# Minibinder designs against PaaJ

The target is PaaJ, a subunit of phenylacetate-CoA oxygenase from Bacillales; the sequence used may be one domain of it.

Target sequence: MDAEKQAVREALKSVEDPELPVSIVDLGIVENIDCGPEHIQVVLTPTFSGCPALEHIRKLVIGVLEEQFPGKRAEVGWSFTSSWTSQKISSDGETALKTYGIALAADGVVHCPYCGSKHIVRDSPFGSSLCKEIYYCKHCKNPFEKMKHLA

Starting design: SERERLKRFLRVIRPRLRRLLAKANFSKADAISAAFAARQYAENLPNFLAETGSVNRDARSIRRLFLAIADGEVDPAAALERYEELFERILRQ

Folding the sequences together gives this model.
Amino acid sequence: MDAEKQAVREALKSVEDPELPVSIVDLGIVENIDCGPEHIQVVLTPTFSGCPALEHIRKLVIGVLEEQFPGKRAEVGWSFTSSWTSQKISSDGETALKTYGIALAADGVVHCPYCGSKHIVRDSPFGSSLCKEIYYCKHCKNPFEKMKHLA
Amino acid sequence: SERERLKRFLRVIRPRLRRLLAKANFSKADAISAAFAARQYAENLPNFLAETGSVNRDARSIRRLFLAIADGEVDPAAALERYEELFERILRQ
């Protein structure tokens, strides 16, 4: 039982959030995995309930699980009653976010993900997607993005 | 300036686009993820640039590339090469 759950979790590491180049496992959104003889049920906690990526992630998870566990039907549900926080992000996930220039506003303070500086300005409330804003670091001269809704 | 804003937009997405497209074994799941991301880029670039009040030829070329990726109309290696060509051209101007 635990070995099968671990195999499912390992398979889910290949599924990334399309807006955050981090696996859903490292992002800390996999809440529960339940395995039966003919079913795999996965419950995910969204980082933001209005994000358009939710259905996209669901489809990717189902695809990966049914491909890797062909005798089972995969079901994916979203829990909106639990509260995701950036503390759920693994150390590998934090490294990936910094590498890809994505800042989180944990505790309401935004730092440059490249150099750590607080000398930043918001360049635009419009980023590469609906969930992002573009900032500029005056210290290292790099633009970066911040997620609007992640605490 | 519009050019500087376009450069910043391209700089923030470049490493992500490379991650999405530069795969040795480009799968159907990779294609789906790349299409989703590229559609977001295409839809949001005009909003970002509209704060400057204009849209230039380079911005239209980049947006057209994003839409081609989103619609599955271009080979991922070719799309990445085209992006890098446009990126380098815009940076040097």

All structures and effects described here were computed from modelled interfaces; none was measured in an experiment.

## 1. R5E

The first edit replaced R5, on helix 1 of the binder, with glutamate. In the starting design, which served as the first reference, R5 formed a salt bridge with the target's D123 and hydrogen-bonded to that residue's backbone.

Predicted binding was unchanged, and the reference stayed as it was. E5 did no more than graze the target's S124. Swapping a positive charge for a negative one beside an aspartate would normally be expected to cost something, so the R5 salt bridge probably contributed little in this model.

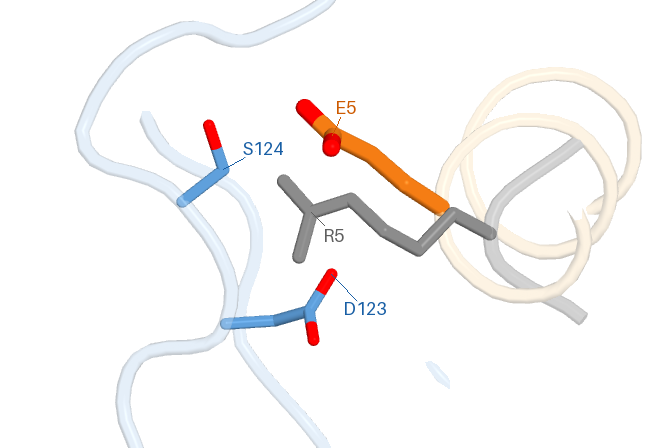
R5E, with the old side chain in gray, the new one in orange and the target's D123 and S124 in blue. Each close-up shows one of several predicted models, with close polar atoms joined by dashes; the text follows the consensus of the predictions, so the two can differ.

## 2. F9D

This edit put aspartate in place of F9, one helical turn further along helix 1. The phenylalanine ring had rested against the target's S128.

The design ranked far worse, and the edit was dropped. D9 made only marginal contact with the target's I134. Contacts were also lost on helix 2, where the binder's Q40, N47 and F48 no longer reached S129, F126 and S124 respectively. The likely reason is that a small, charged side chain could not replace the large aromatic surface of phenylalanine.

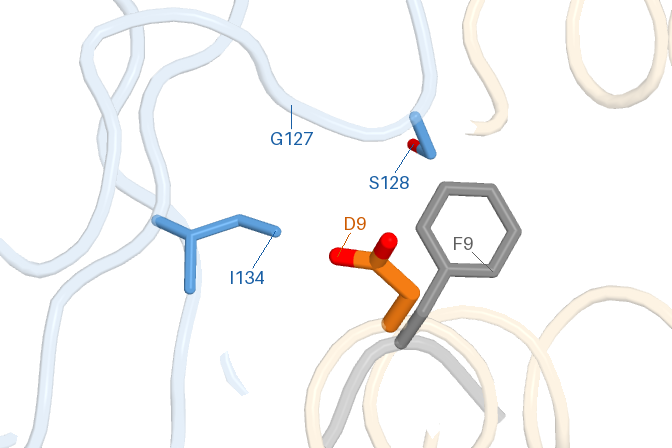
F9D, shown with the target's G127, S128 and I134.

## 3. A37R

A37 sits on helix 2, and its short side chain had only brushed the target's P18. The edit replaced it with arginine.

The modelled interaction got stronger, and A37R was carried forward into a new reference. R37 formed a salt bridge with the target's E16 and hydrogen-bonded to the backbone of D17 and L20. Elsewhere, the binder's F9 now also touched G127 and I134, while R11 lost a hydrogen bond to N142. A long, positive side chain suits an acidic neighbour such as E16, which may account for the gain, but the shifts elsewhere leave that uncertain.

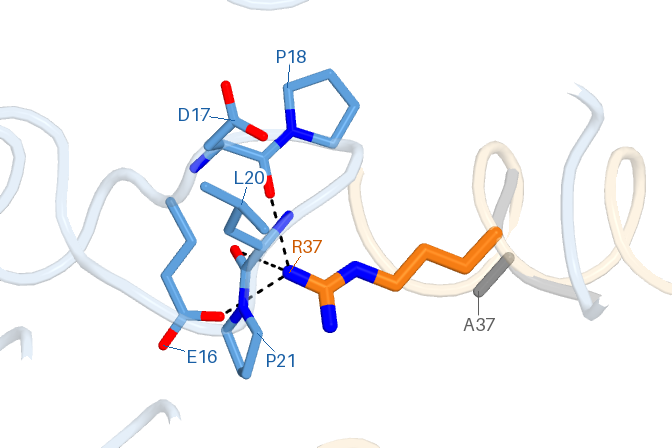
A37R, shown with the target's E16, D17, P18, L20 and P21.

## 4. F9I

Position 9 was edited again, this time to isoleucine, which is also hydrophobic but smaller and not aromatic. In the reference, F9 lay against the target's G127, S128 and I134.

This edit was predicted to diminish binding by a large margin, and F9 was kept. I9 still met I134 but lost both G127 and S128. Greasiness alone was apparently not enough here; the size and breadth of the aromatic ring seem to matter.

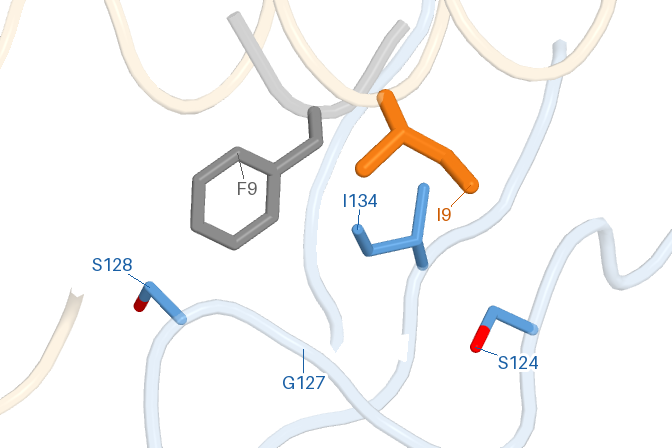
F9I, shown with the target's S124, G127, S128 and I134.

## 5. R37S

The arginine introduced on helix 2 was replaced with serine. R37 had been holding the salt bridge with the target's E16 and the hydrogen bonds to the backbone of D17 and L20.

The design ranked level with the reference, which kept R37. S37 only skimmed P18, so all of the arginine's polar contacts were gone without a predicted penalty. The contacts do not explain this, and it weakens the case that they were the source of the gain seen with A37R.

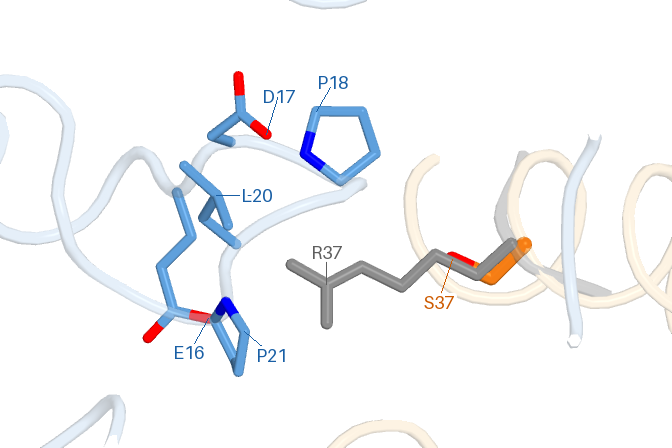
R37S, shown with the target's E16, D17, P18, L20 and P21.

## 6. R5G

R5 was edited to glycine, which removed the side chain altogether. In the reference, R5 was making only slight contact with the target's D123.

Predicted binding did not change, and R5 remained in place. G5 had no lasting contact with the target. With so little contact to lose, a neutral result is unsurprising, and it agrees with the earlier glutamate edit at this position.

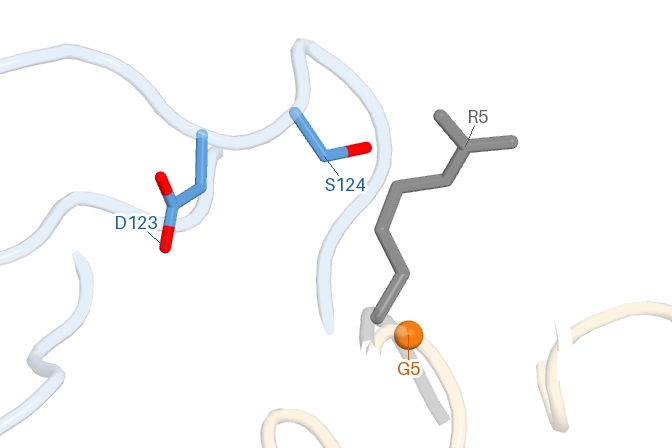
R5G, shown with the target's D123 and S124.

## 7. Q40M

Q40, on helix 2, had been hydrogen-bonded to the target's E19. The edit exchanged it for methionine, which is similar in length but hydrophobic.

The design ranked the same as the reference, and Q40 was retained. M40 gave up the hydrogen bond and settled against the target's S129 instead. One modest contact was traded for another, which may be why the prediction did not move.

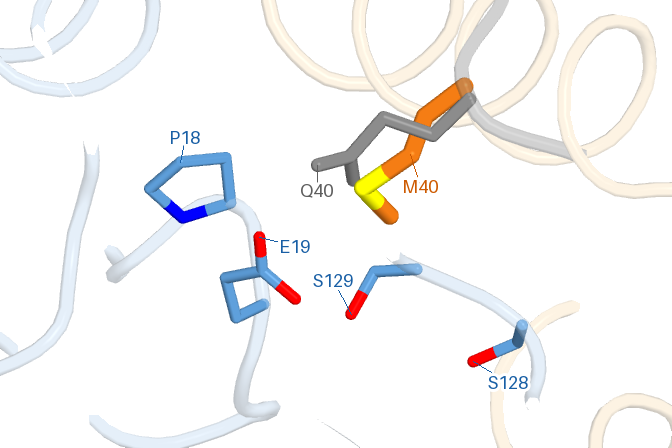
Q40M, shown with the target's P18, E19, S128 and S129.

## 8. A29R

A29 lies near the start of helix 2, where it had made slight contact with the target's L60 and V64. The edit introduced arginine.

The modelled interaction was neither stronger nor weaker, so the edit was not adopted. R29 covered L60 and V64 more fully and formed a salt bridge with the target's E67. On contacts alone this looks like an improvement, and nothing in them explains why the ranking stayed level. The binder's R16 did lose a hydrogen bond to the backbone of G101, but the same loss accompanied other neutral edits.

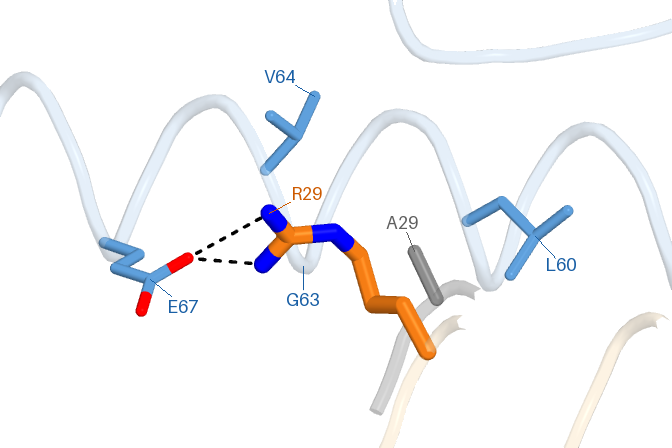
A29R, shown with the target's L60, G63, V64 and E67.

## 9. F9N

Here F9 became asparagine, a small, polar and uncharged residue. The phenylalanine was still touching the target's G127, S128 and I134.

The design ranked worse than the reference, and F9 stayed. N9 kept its contact with I134 but not with G127 or S128. Together with the aspartate and isoleucine edits, this suggests that the lost aromatic bulk was the common problem, since the three replacements differed in charge and polarity.

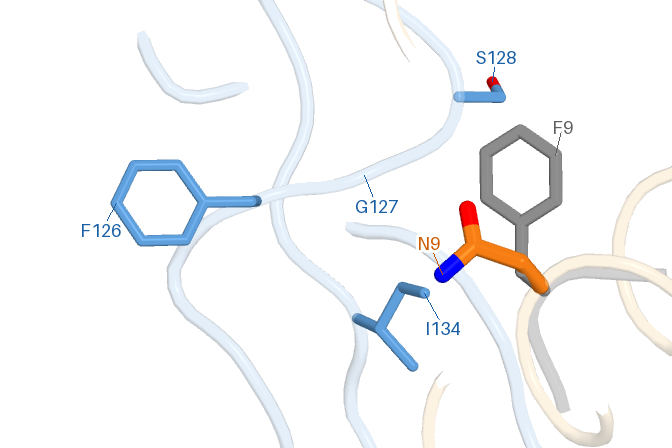
F9N, shown with the target's F126, G127, S128 and I134.

## 10. Y41I

Y41, on helix 2, had its ring against the target's S128. The edit replaced it with isoleucine, removing both the ring and its hydroxyl group.

Predicted binding held steady, and the reference was not updated. I41 had only a faint contact with S128, but the binder's I13 now touched that residue and Q40 reached S129. These new contacts may have made up for the lost ring, even though R37 no longer formed its salt bridge with E16.

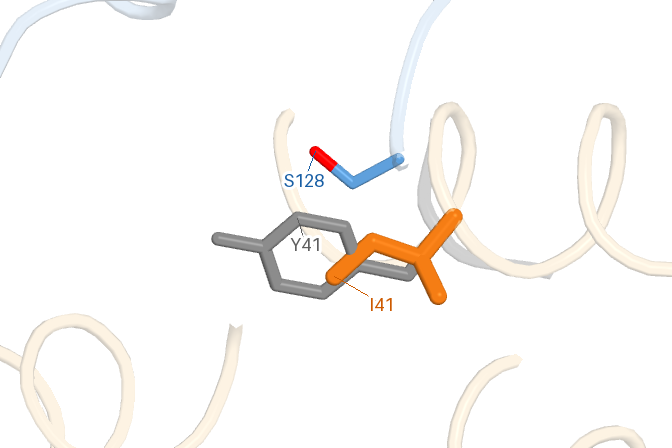
Y41I, shown with the target's S128.

## 11. N47L

Further along helix 2, N47 had been in contact with the target's F126. The edit put leucine there, giving a hydrophobic side chain of similar size.

The ranking was unchanged, and N47 was kept. L47 lay against F126 much as the asparagine had. A greasy residue beside a phenylalanine might be expected to help, but the binder's F9 lost its contacts with G127 and I134 in the same model, which may have offset any benefit.

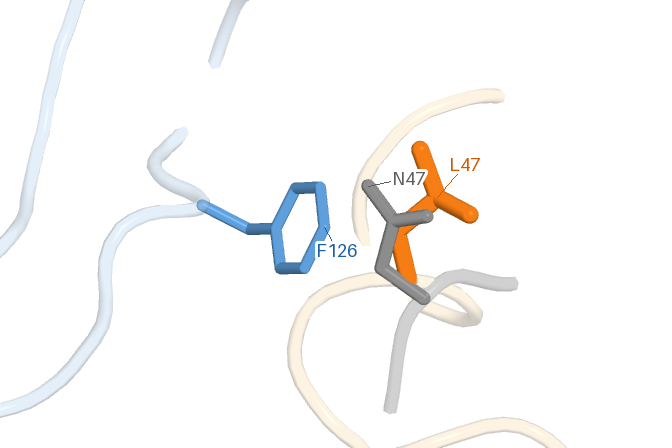
N47L, shown with the target's F126.

## 12. P15R

P15, on helix 1, had rested against the target's Y100. The edit replaced this compact residue with arginine.

The design ranked better, and P15R joined A37R in the reference. R15 stayed on Y100 and extended to Y114 as well. The binder's R5 regained its contacts with D123, while R16 no longer lay against Y100. The likeliest reason for the gain is reach: a longer side chain could cover two tyrosines where proline had met one.

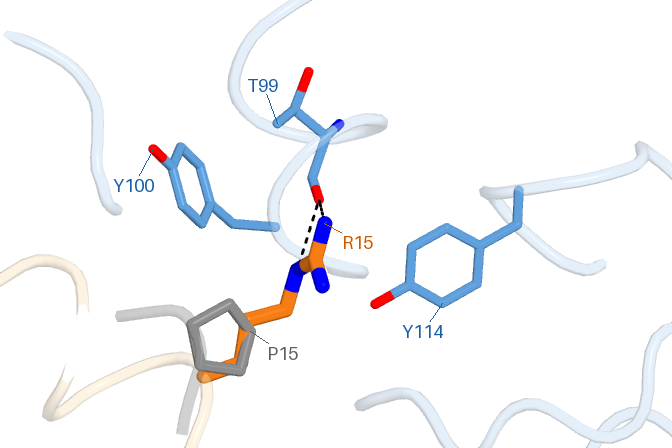
P15R, shown with the target's T99, Y100 and Y114.

## 13. R5Y

This edit placed tyrosine at position 5. In the new reference, R5 lay against the target's D123 and hydrogen-bonded to its backbone.

The modelled interaction got weaker, and R5 was retained. Y5 nevertheless gained contacts, touching S124, F126 and I134 and hydrogen-bonding to the backbone of F126. The contact list therefore does not explain the loss. Glutamate and glycine had been tolerated here in earlier references, so the missing positive charge is an unlikely cause; the bulk of the tyrosine may be a better one.

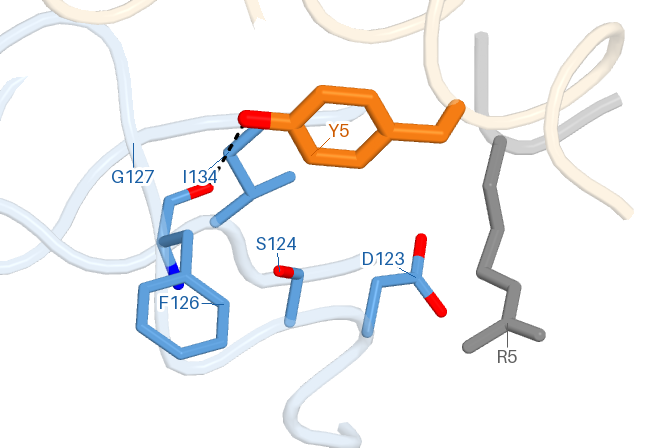
R5Y, shown with the target's D123, S124, F126, G127 and I134.

## 14. N44D

N44, on helix 2, had hydrogen-bonded to the backbone of the target's G127 and S129 and lain against S128 and S129. The edit to aspartate kept the size nearly the same but added a negative charge.

The design ranked far worse, and N44 stayed. D44 held on to the backbone of S129 and gained that of L130, but lost G127 and S128. As the two side chains are so alike in size, the added charge is the probable cause.

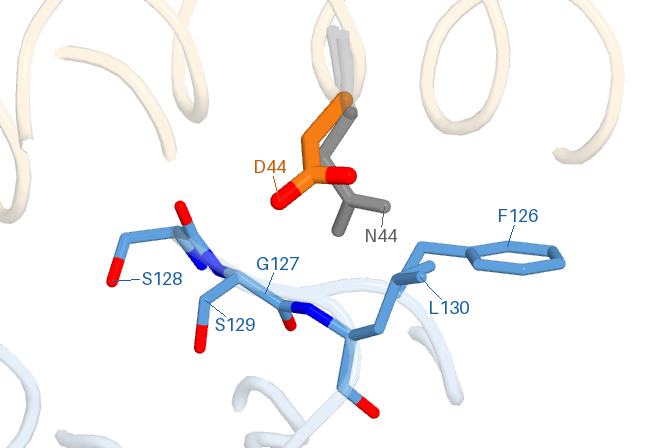
N44D, shown with the target's F126, G127, S128, S129 and L130.

## 15. F36Y

F36, on helix 2, had sat against the target's P18, P52 and H56. The edit to tyrosine kept the ring and added a hydroxyl group.

Predicted binding was unchanged, and the reference kept F36. Y36 still touched P18 and H56 but not P52. Keeping the aromatic ring probably preserved most of what mattered.

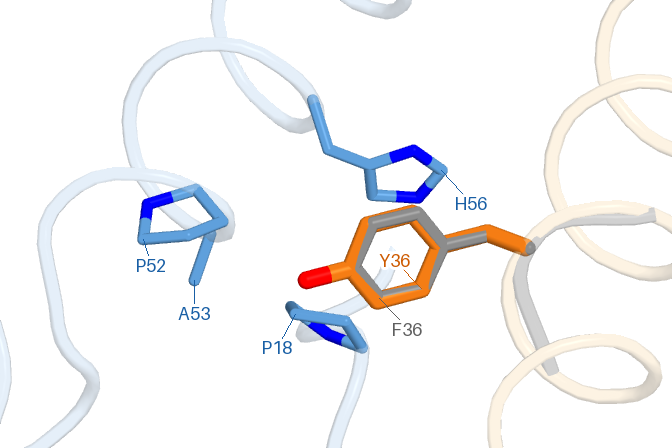
F36Y, shown with the target's P18, P52, A53 and H56.

## The best design

The best design carried two edits, A37R + P15R, and ranked far better than the starting design.

Final design: SERERLKRFLRVIRRRLRRLLAKANFSKADAISAAFRARQYAENLPNFLAETGSVNRDARSIRRLFLAIADGEVDPAAALERYEELFERILRQ

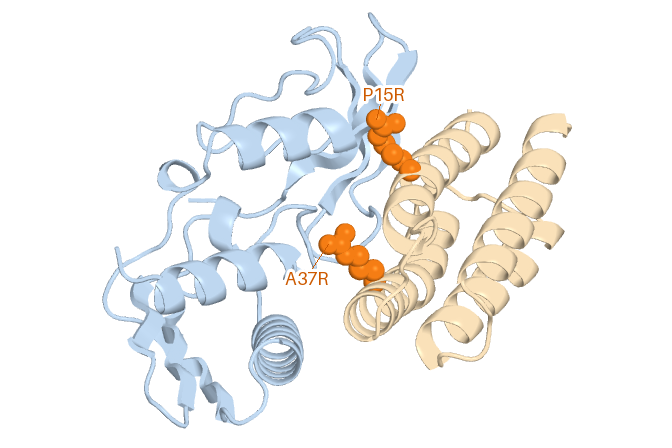
The whole final complex, with the target in pale blue, the binder in pale orange and the side chains that differ from the start as orange spheres.

## What this target wants from a binder

The predictions favor a large aromatic residue at position 9, facing the target's G127, S128 and I134. Aspartate, isoleucine and asparagine all ranked worse there, so small replacements are best avoided, whether greasy or polar. Position 44 favors a neutral asparagine that can hydrogen-bond to the backbone of G127 and S129; aspartate, with its negative charge, was heavily penalized.

At position 15, a long arginine that spans Y100 and Y114 was preferred to proline. Arginine at position 37 improved on alanine and faces the acidic E16, but serine later did equally well, so its polar contacts should not be taken as essential.

Position 5 accepted glutamate and glycine but not tyrosine, which argues against a bulky aromatic there. Positions 29, 36, 40, 41 and 47 each tolerated the one edit tried, which makes them reasonable places to change for other purposes. The binder's R8, R16 and R19 also meet acidic target residues, D123, E145 and E16 respectively, but none was edited, so their importance remains open.